Client: The target is peptidase inhibitor family I36, from Streptomyces.

Target sequence: MLVTAAALVMTSALATAPAQAGTVCNSGRLCLIRPGGETVNVVADSVPGCSTDGGRVFWGYEKLRNRSNRAFTVYHAGAELSRLDPGETISYNTEAVYTMCRWGF

Starting minibinder: MEFNIEIEEGDKEILFLEHSPESDLAVLVVEGEEEGEKYYFVQRWNKDLPGPLDEMAIEDLEKAKKFAEKVIKSGNQNQMPN

Here is the predicted structure of the unmutated complex.
């Protein structure tokens, strides 16, 4: 009878690779890290410059890890909260909304 | 709709591309490496910038494509979906 069913089960088990959440913080990136480790790699030059009126809004991240060569200023409720220099990791409140801008060109 | 997206640095192959005309957002999946390990990068692009906004590195191509579909469907948001 279905001896092939046992073989198919073995094959099906091999086909179920685990889903991979992006947890990599790449060299040269500004990394926005969610609870549980899911990581968005921001291209530093895509963040509006601090000499402009612009900024990038973010929320829901427990920390930012700056692996880029640029510094950033982070604002909360319109007030400067912190400066995130190259190589730094700073924790943030996951329930708050922040805005950041990039220093340099 | 047309996005003029140029991939620099060796012209990586685009494995997925979708555009949301309502948000001016495009989503790409490209193959690449980081520290010698192979990844598929799900990138968000905006037509006003010369490069991607952000990306997420994913090891499996089919998972990367599924995530890219999720990203484009959430085009009303300012950041990558969960």

Consultant: Nothing here comes from an assay; the structures and all effects on binding are a model's predictions.

Client: Before I order D11Y as the first trial, tell me: does it hurt binding to the target?

Consultant: No, it is predicted to help greatly. Binder position 11 lies in a loop and makes no steady target contact as either aspartate or tyrosine. Elsewhere, the binder's E34 and N82 lose hydrogen bonds to the target's S27 backbone and R34, respectively, so the contacts leave the gain unexplained. This variant becomes the current lead.

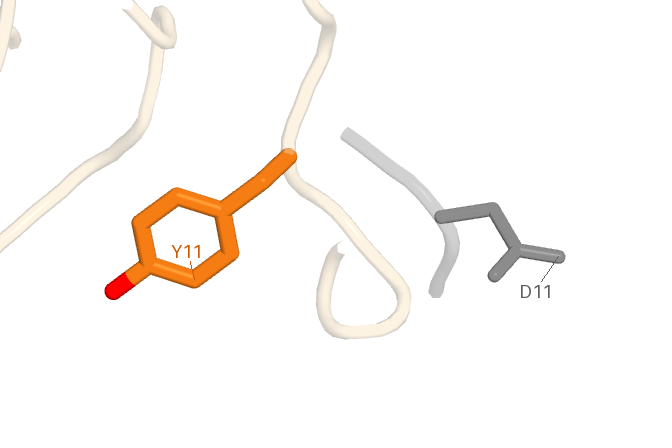
D11Y is shown with the old binder laid onto the new pose, the old side chain gray and the new one orange; target residues would be blue, but none is near enough to draw. Here and below, any dashes link polar atoms that lie close in one sampled model; the text follows the consensus of the predictions, so the two can differ.

Client: In the model, do E34S, E55H and Q79Y together tighten or loosen the complex?

Consultant: They loosen the modelled complex severely, leaving no reliable pose. In the current lead, the binder's E34 rests against target N26, and its loop residue Q79 lies against target W59 and Y61. Binder E55, in strand 4, pairs backbones with target N41 and forms a salt bridge with R29. Histidine, being mostly uncharged, would probably give up that bridge, but any of these mutations could be responsible. None is kept.

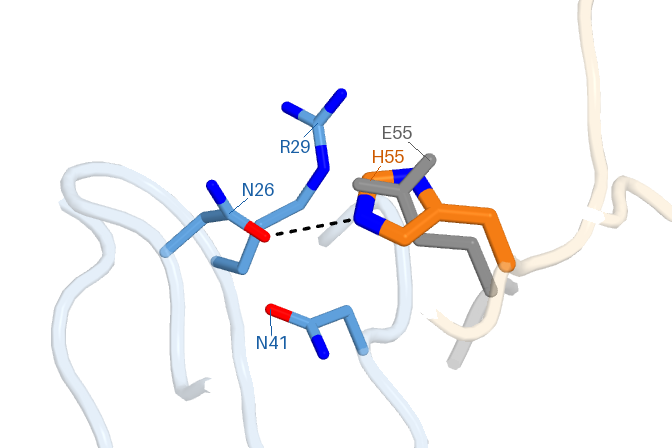
E55H is shown with target residues N26, R29 and N41.

Client: Is the variant with L17M, F41W and N78P a gain or a loss for binding, in your view?

Consultant: Seemingly a gain, going by the prediction. In binder strand 3, F41 only grazes target N26, whereas the larger tryptophan covers both V24 and N26. Binder loop position 78 stays against target W59 as proline, and position 17, in strand 1, has no steady contact either way. The binder also gains a salt bridge from E8 and a hydrogen bond from Y11, both to target R29, while its P81 loses a backbone hydrogen bond to target R34. The broader ring is a plausible contributor, though its effect isn't isolated. All three mutations enter the current lead.

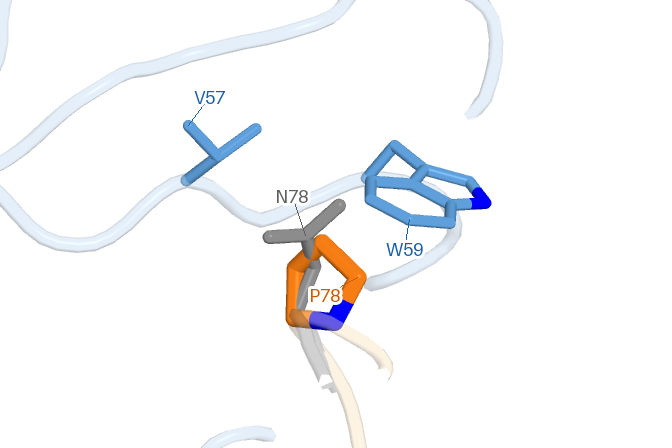
N78P is shown with target residues V57 and W59.

Client: Before E35V, L53N and E55Y go on the order sheet together, do they hurt binding?

Consultant: Yes, predicted binding suffers badly, and the model cannot place the binder with confidence. In the current lead, binder E35 has no steady contact, while L53 hydrogen-bonds through its backbone to target V43 and S46. Asparagine could in principle make those bonds but favors strands less than leucine, and tyrosine cannot replace binder E55's salt bridge to target R29. Losing E55 is common to both failed poses, which is suggestive without being proof. The current lead stays.

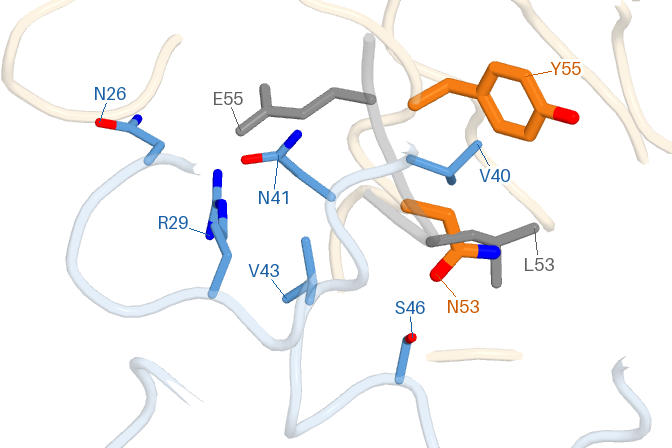
E55Y and L53N are laid onto the earlier design's pose, with target residues N26, R29, V40, N41, V43 and S46.

Client: Do G51M and N82Q tighten or loosen the computed complex?

Consultant: They tighten it in the model. Binder G51, in strand 4, has no side chain to offer, while methionine reaches target V43, D45 and S46. At the binder's C-terminus, N82 only brushes target R34 and E38, but the longer glutamine settles against R34. Either added contact may outweigh binder Q79's lost packing against target F58. Both mutations are carried forward.

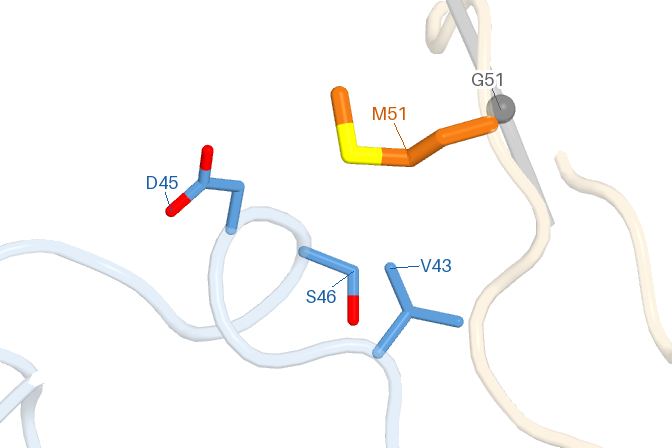
G51M is shown with target residues V43, D45 and S46.

Client: Would you call E69K a gain or a loss?

Consultant: Seemingly neither; the prediction is a wash. Position 69 is in the binder's helix and has no steady target contact with either charge, which probably explains the indifference. The current lead keeps E69.

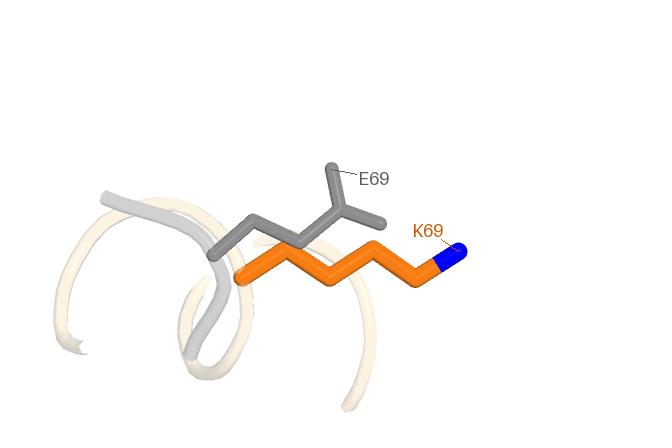
E69K is shown with no target residue near enough to draw.

Client: Before I order Y39V with M51R, tell me: does binding suffer?

Consultant: Yes, the predicted loss is large. Binder Y39, in strand 3, covers target A21 and V24, and the shorter valine holds neither. Arginine at binder position 51 still meets target V43 and D45 but leaves S46, and it forms no salt bridge with D45. The pose shifts, costing binder E34 its contact with target N26, and binder P78 and Q79 their packing and hydrogen bond, respectively, with target W59. Losing the ring may unseat the binder, although the arginine could share the blame. Neither is kept.

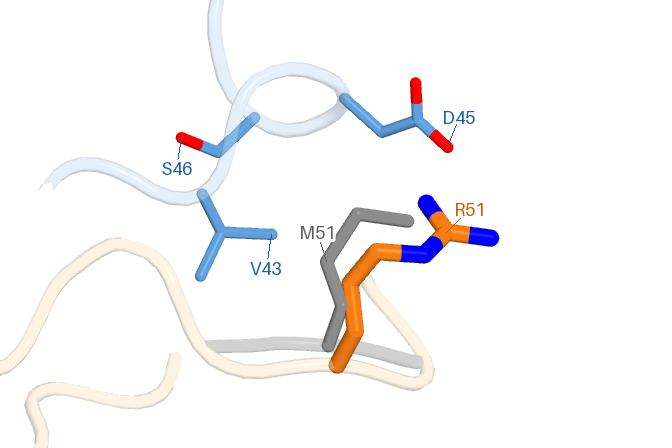
M51R is shown with target residues V43, D45 and S46.

Client: In the model, do M51D, E59K and Q79E tighten or loosen the complex?

Consultant: They loosen the predicted complex considerably. Aspartate at binder position 51 keeps target V43, loses S46 and brings a negative charge close to D45. In the binder's loops, K59 has less contact with target A21 than E59 does, while E79 retains glutamine's contacts, adding packing on target F58 and a hydrogen bond to Y61. Binder Y11 also loses its hydrogen bonds to target N26 and R29. Repulsion from D45 is a reasonable suspect, but no variant tests it alone. The current lead is unchanged.

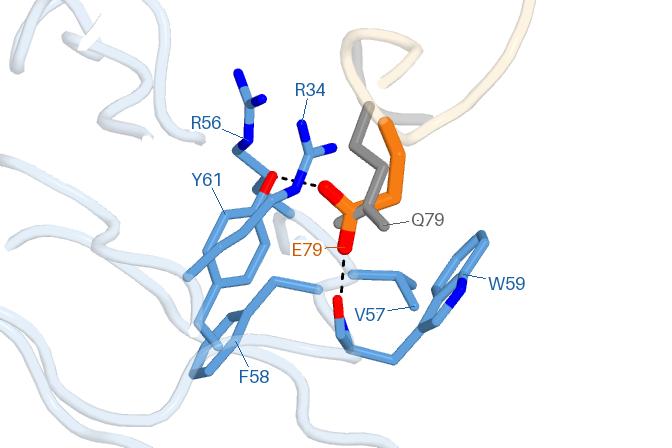
Q79E is shown with target residues R34, R56, V57, F58, W59 and Y61.

Client: Is the variant with D54Y, I58V and Q79L a gain or a loss?

Consultant: Seemingly a heavy loss in predicted binding. In binder strand 4, tyrosine at 54 still lies against target V40 and V42 but forfeits aspartate's salt bridge to R56. Position 58 only skims target A21 either way. Binder L79, whose side chain cannot hydrogen-bond, leaves target W59 and Y61 for R56, and binder P78 loses W59 too, though its neighbor M80 picks it up. I infer that packing is a poor substitute for these polar contacts, without knowing which matters more. The mutations are dropped.

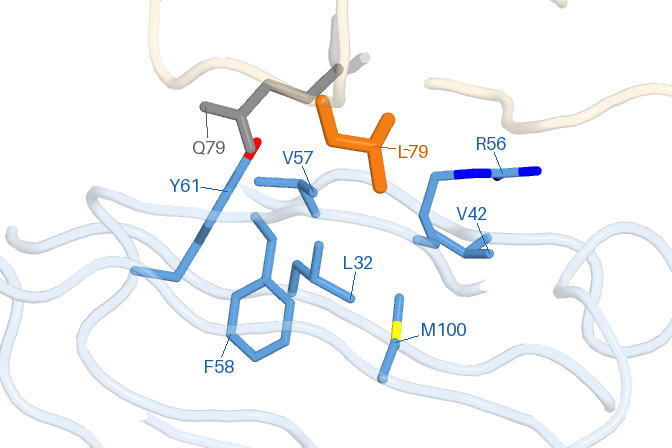
Q79L is shown with target residues L32, V42, R56, V57, F58, Y61 and M100.

Client: Before I order E34S, P50G and S74A together, do they hurt binding?

Consultant: No, they are expected to help. In binder strand 2, serine at 34 trades glutamate's packing against target V24 and N26 for a hydrogen bond to N26, a natural role for a small hydroxyl beside an amide. Binder positions 50 and 74 have no steady contact before or after. Binder E35 regains a salt bridge with target R67, and Q79 returns to target F58, although binder M51 slips off target V43. The credit can't be divided, but E34S is evidently tolerable here, which casts more suspicion on E55H and Q79Y in the second trial. This becomes the current lead.

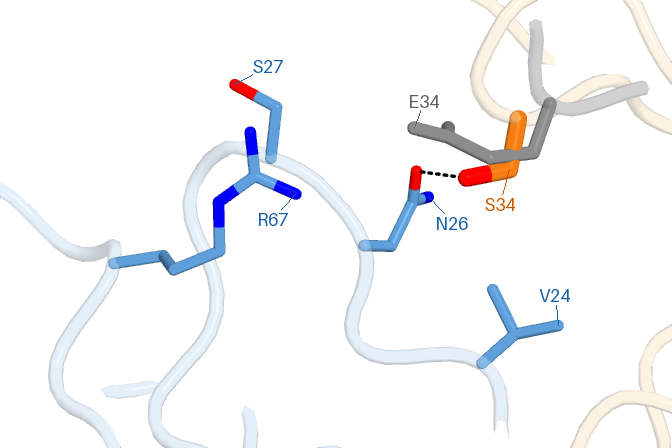
E34S is shown with target residues V24, N26, S27 and R67.

Client: Do M56K and Q79F tighten or loosen the modelled complex?

Consultant: They loosen it in the prediction. Lysine at 56, in binder strand 4, keeps methionine's packing against target E38 and adds a salt bridge to it. But binder F79 abandons target F58, W59 and Y61, lying against V40 and bonding to R34 through its backbone instead. Binder P78 loses target W59, and binder A57 loses its backbone pairing with target G22. The rearranged tail may cost more than the salt bridge earns. Neither mutation is kept.

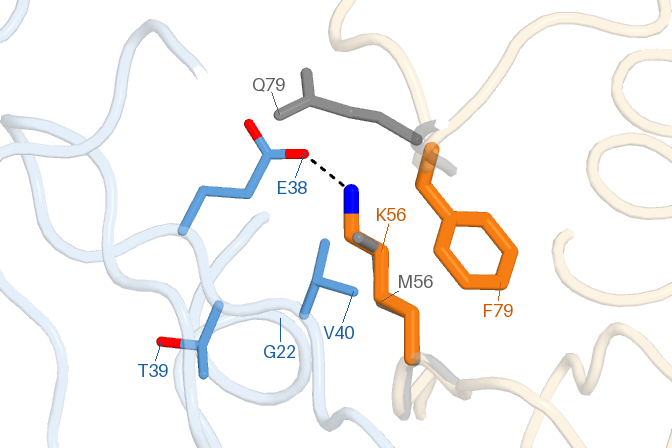
Q79F and M56K are shown with the old binder laid onto the new pose, alongside target residues G22, E38, T39 and V40.

Client: In your view, is P52Q a gain or a loss?

Consultant: Seemingly neither, as computed. Proline and glutamine both rest against target V43 from binder strand 4, so that contact apparently doesn't require proline's ring. Binder M51 loses its contact with target D45 at no evident cost. The current lead retains P52.

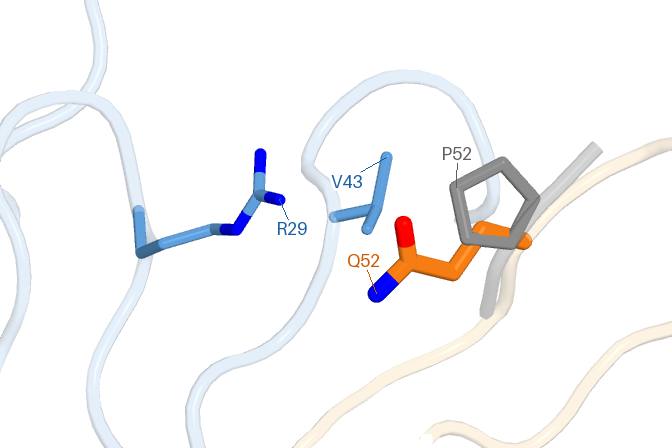
P52Q is shown with target residues R29 and V43.

Client: Before Y39I, W41L and P52Y go on the order sheet, do they hurt binding?

Consultant: Yes, predicted binding suffers severely, with no dependable pose left. In the current lead, the binder's Y39 and W41 together cover target V24, and W41 also reaches N26. Isoleucine and leucine remain hydrophobic but lack those broad, flat faces, and tyrosine at binder position 52 might crowd target V43. The result echoes the trial containing Y39V, though neither isolates the ring. The current lead stands.

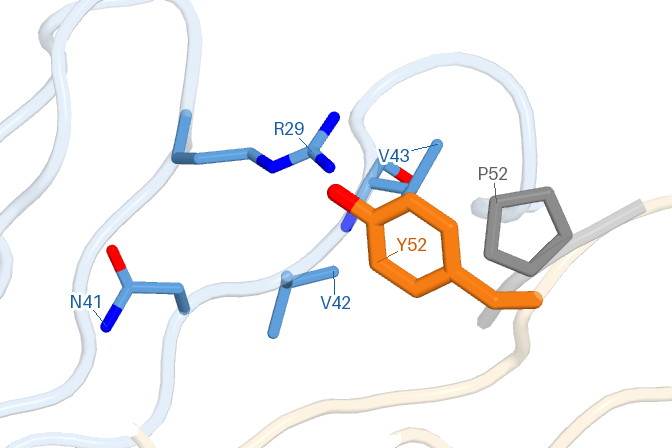
P52Y is laid onto the earlier design's pose, with target residues R29, N41, V42 and V43.

Client: In the model, does E33D tighten or loosen the complex?

Consultant: Neither; the modelled binding is essentially unchanged. This residue in binder strand 2 makes only glancing contact with target N26 in either form, so shortening it while keeping its charge probably alters little. E33 stays.

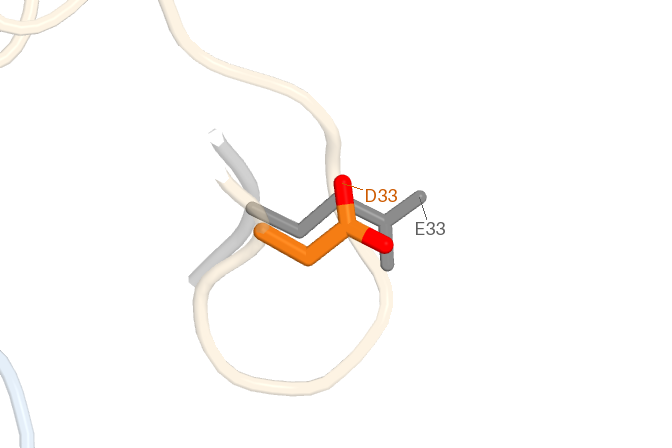
E33D is shown with no target residue close enough to draw.

Client: And is E59M a gain or a loss?

Consultant: The prediction suggests a wash. This binder loop position has no steady target contact in the current lead, and methionine finds none, so a hydrophobic side chain seems to have nothing to gain there. It isn't adopted.

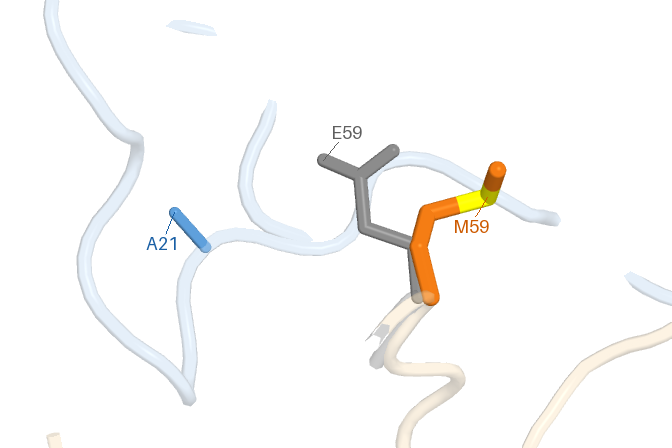
E59M is shown with target residue A21.

Client: Before I order Y11S, Q79W and Q82G together, tell me: does binding suffer?

Consultant: Yes, it is predicted to fall sharply. Serine at binder position 11 loses tyrosine's hydrogen bond to target R29, and glycine at 82 loses glutamine's packing against target R34. Binder W79 behaves like the earlier phenylalanine, leaving target F58, W59 and Y61 for V40 and a backbone bond to R34. Each mutation removes something, so the losses may add up. None is carried forward.

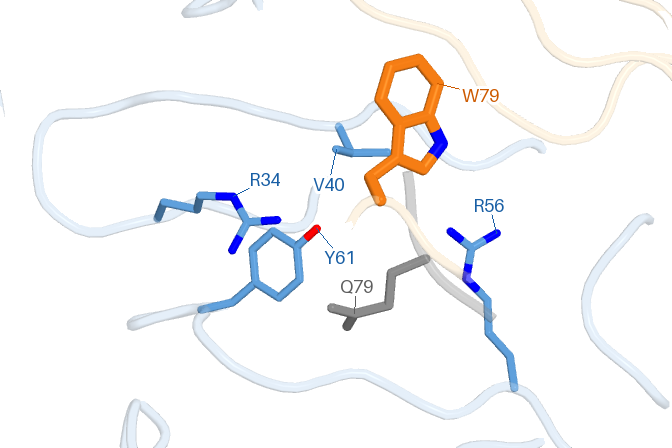
Q79W is shown with the old binder laid onto the new pose, alongside target residues R34, V40, R56 and Y61.

Client: Do L53W and P78D tighten or loosen the computed complex?

Consultant: They loosen it, according to the model. Binder W53 keeps leucine's backbone hydrogen bonds to target V43 and S46, and binder D78 still lies against target W59 while adding V57. The contacts don't account for the loss, though tryptophan's bulk or a charge beside hydrophobic residues might. The current lead stays.

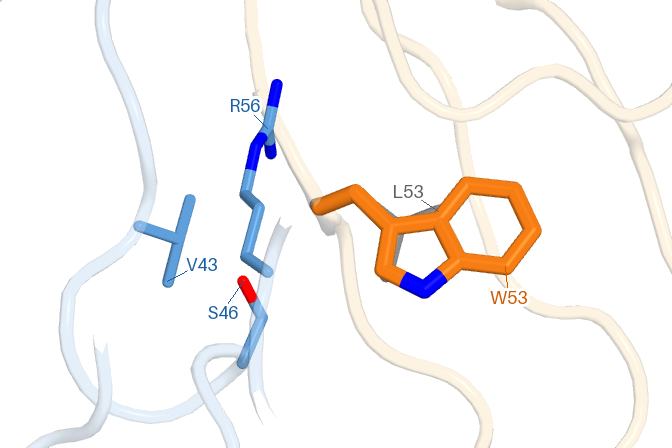
L53W is shown with target residues V43, S46 and R56.

Client: Which design comes out best overall?

Consultant: The one from the tenth trial, carrying D11Y, L17M, E34S, F41W, P50G, G51M, S74A, N78P and N82Q. It is predicted to bind far better than the starting design, and its interface is modelled with confidence.

Final sequence: MEFNIEIEEGYKEILFMEHSPESDLAVLVVEGESEGEKYYWVQRWNKDLGMPLDEMAIEDLEKAKKFAEKVIKAGNQPQMPQ

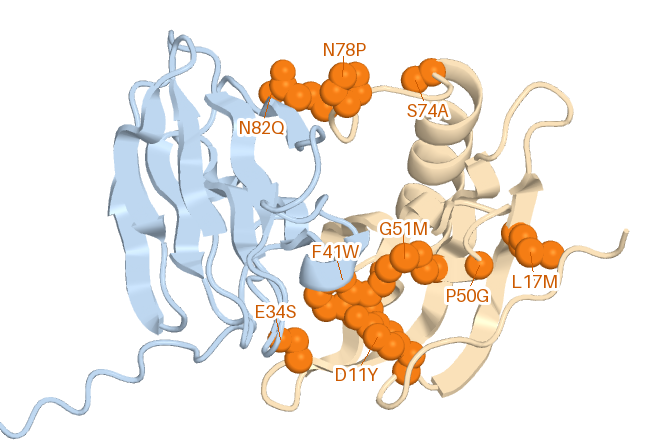
The whole final complex is shown with the target pale blue, the binder pale orange and side chains that differ from the start as orange spheres.

Client: What does this target want from a binder?

Consultant: The predictions favor a binder whose strand 4 pairs backbones with the target, L53 with target V43, E55 with N41 and A57 with G22. Acidic side chains meet the target's arginines: binder D54 takes R56, E55 and E8 take R29, and E35 takes R67. They also favor aromatic rings at binder positions 39 and 41 over target V24, a small polar residue at 34 beside target N26, and an uncharged methionine at 51 against target D45 and S46. In the binder's tail, P78 meets target W59, Q79 packs and hydrogen-bonds at the target's F58, W59 and Y61 patch, and Q82 rests on target R34. Tyrosine at binder position 11 is the only gain shown in isolation, though its hydrogen bond to target R29 appears only later.

The predictions argue against removing the acids at binder positions 54 and 55, shrinking the rings at 39 and 41, putting a charge at 51, or making 79 hydrophobic. Those warnings all come from combined mutations, so they remain inferences. The substitutions tried alone at 33, 52, 59 and 69 make little predicted difference.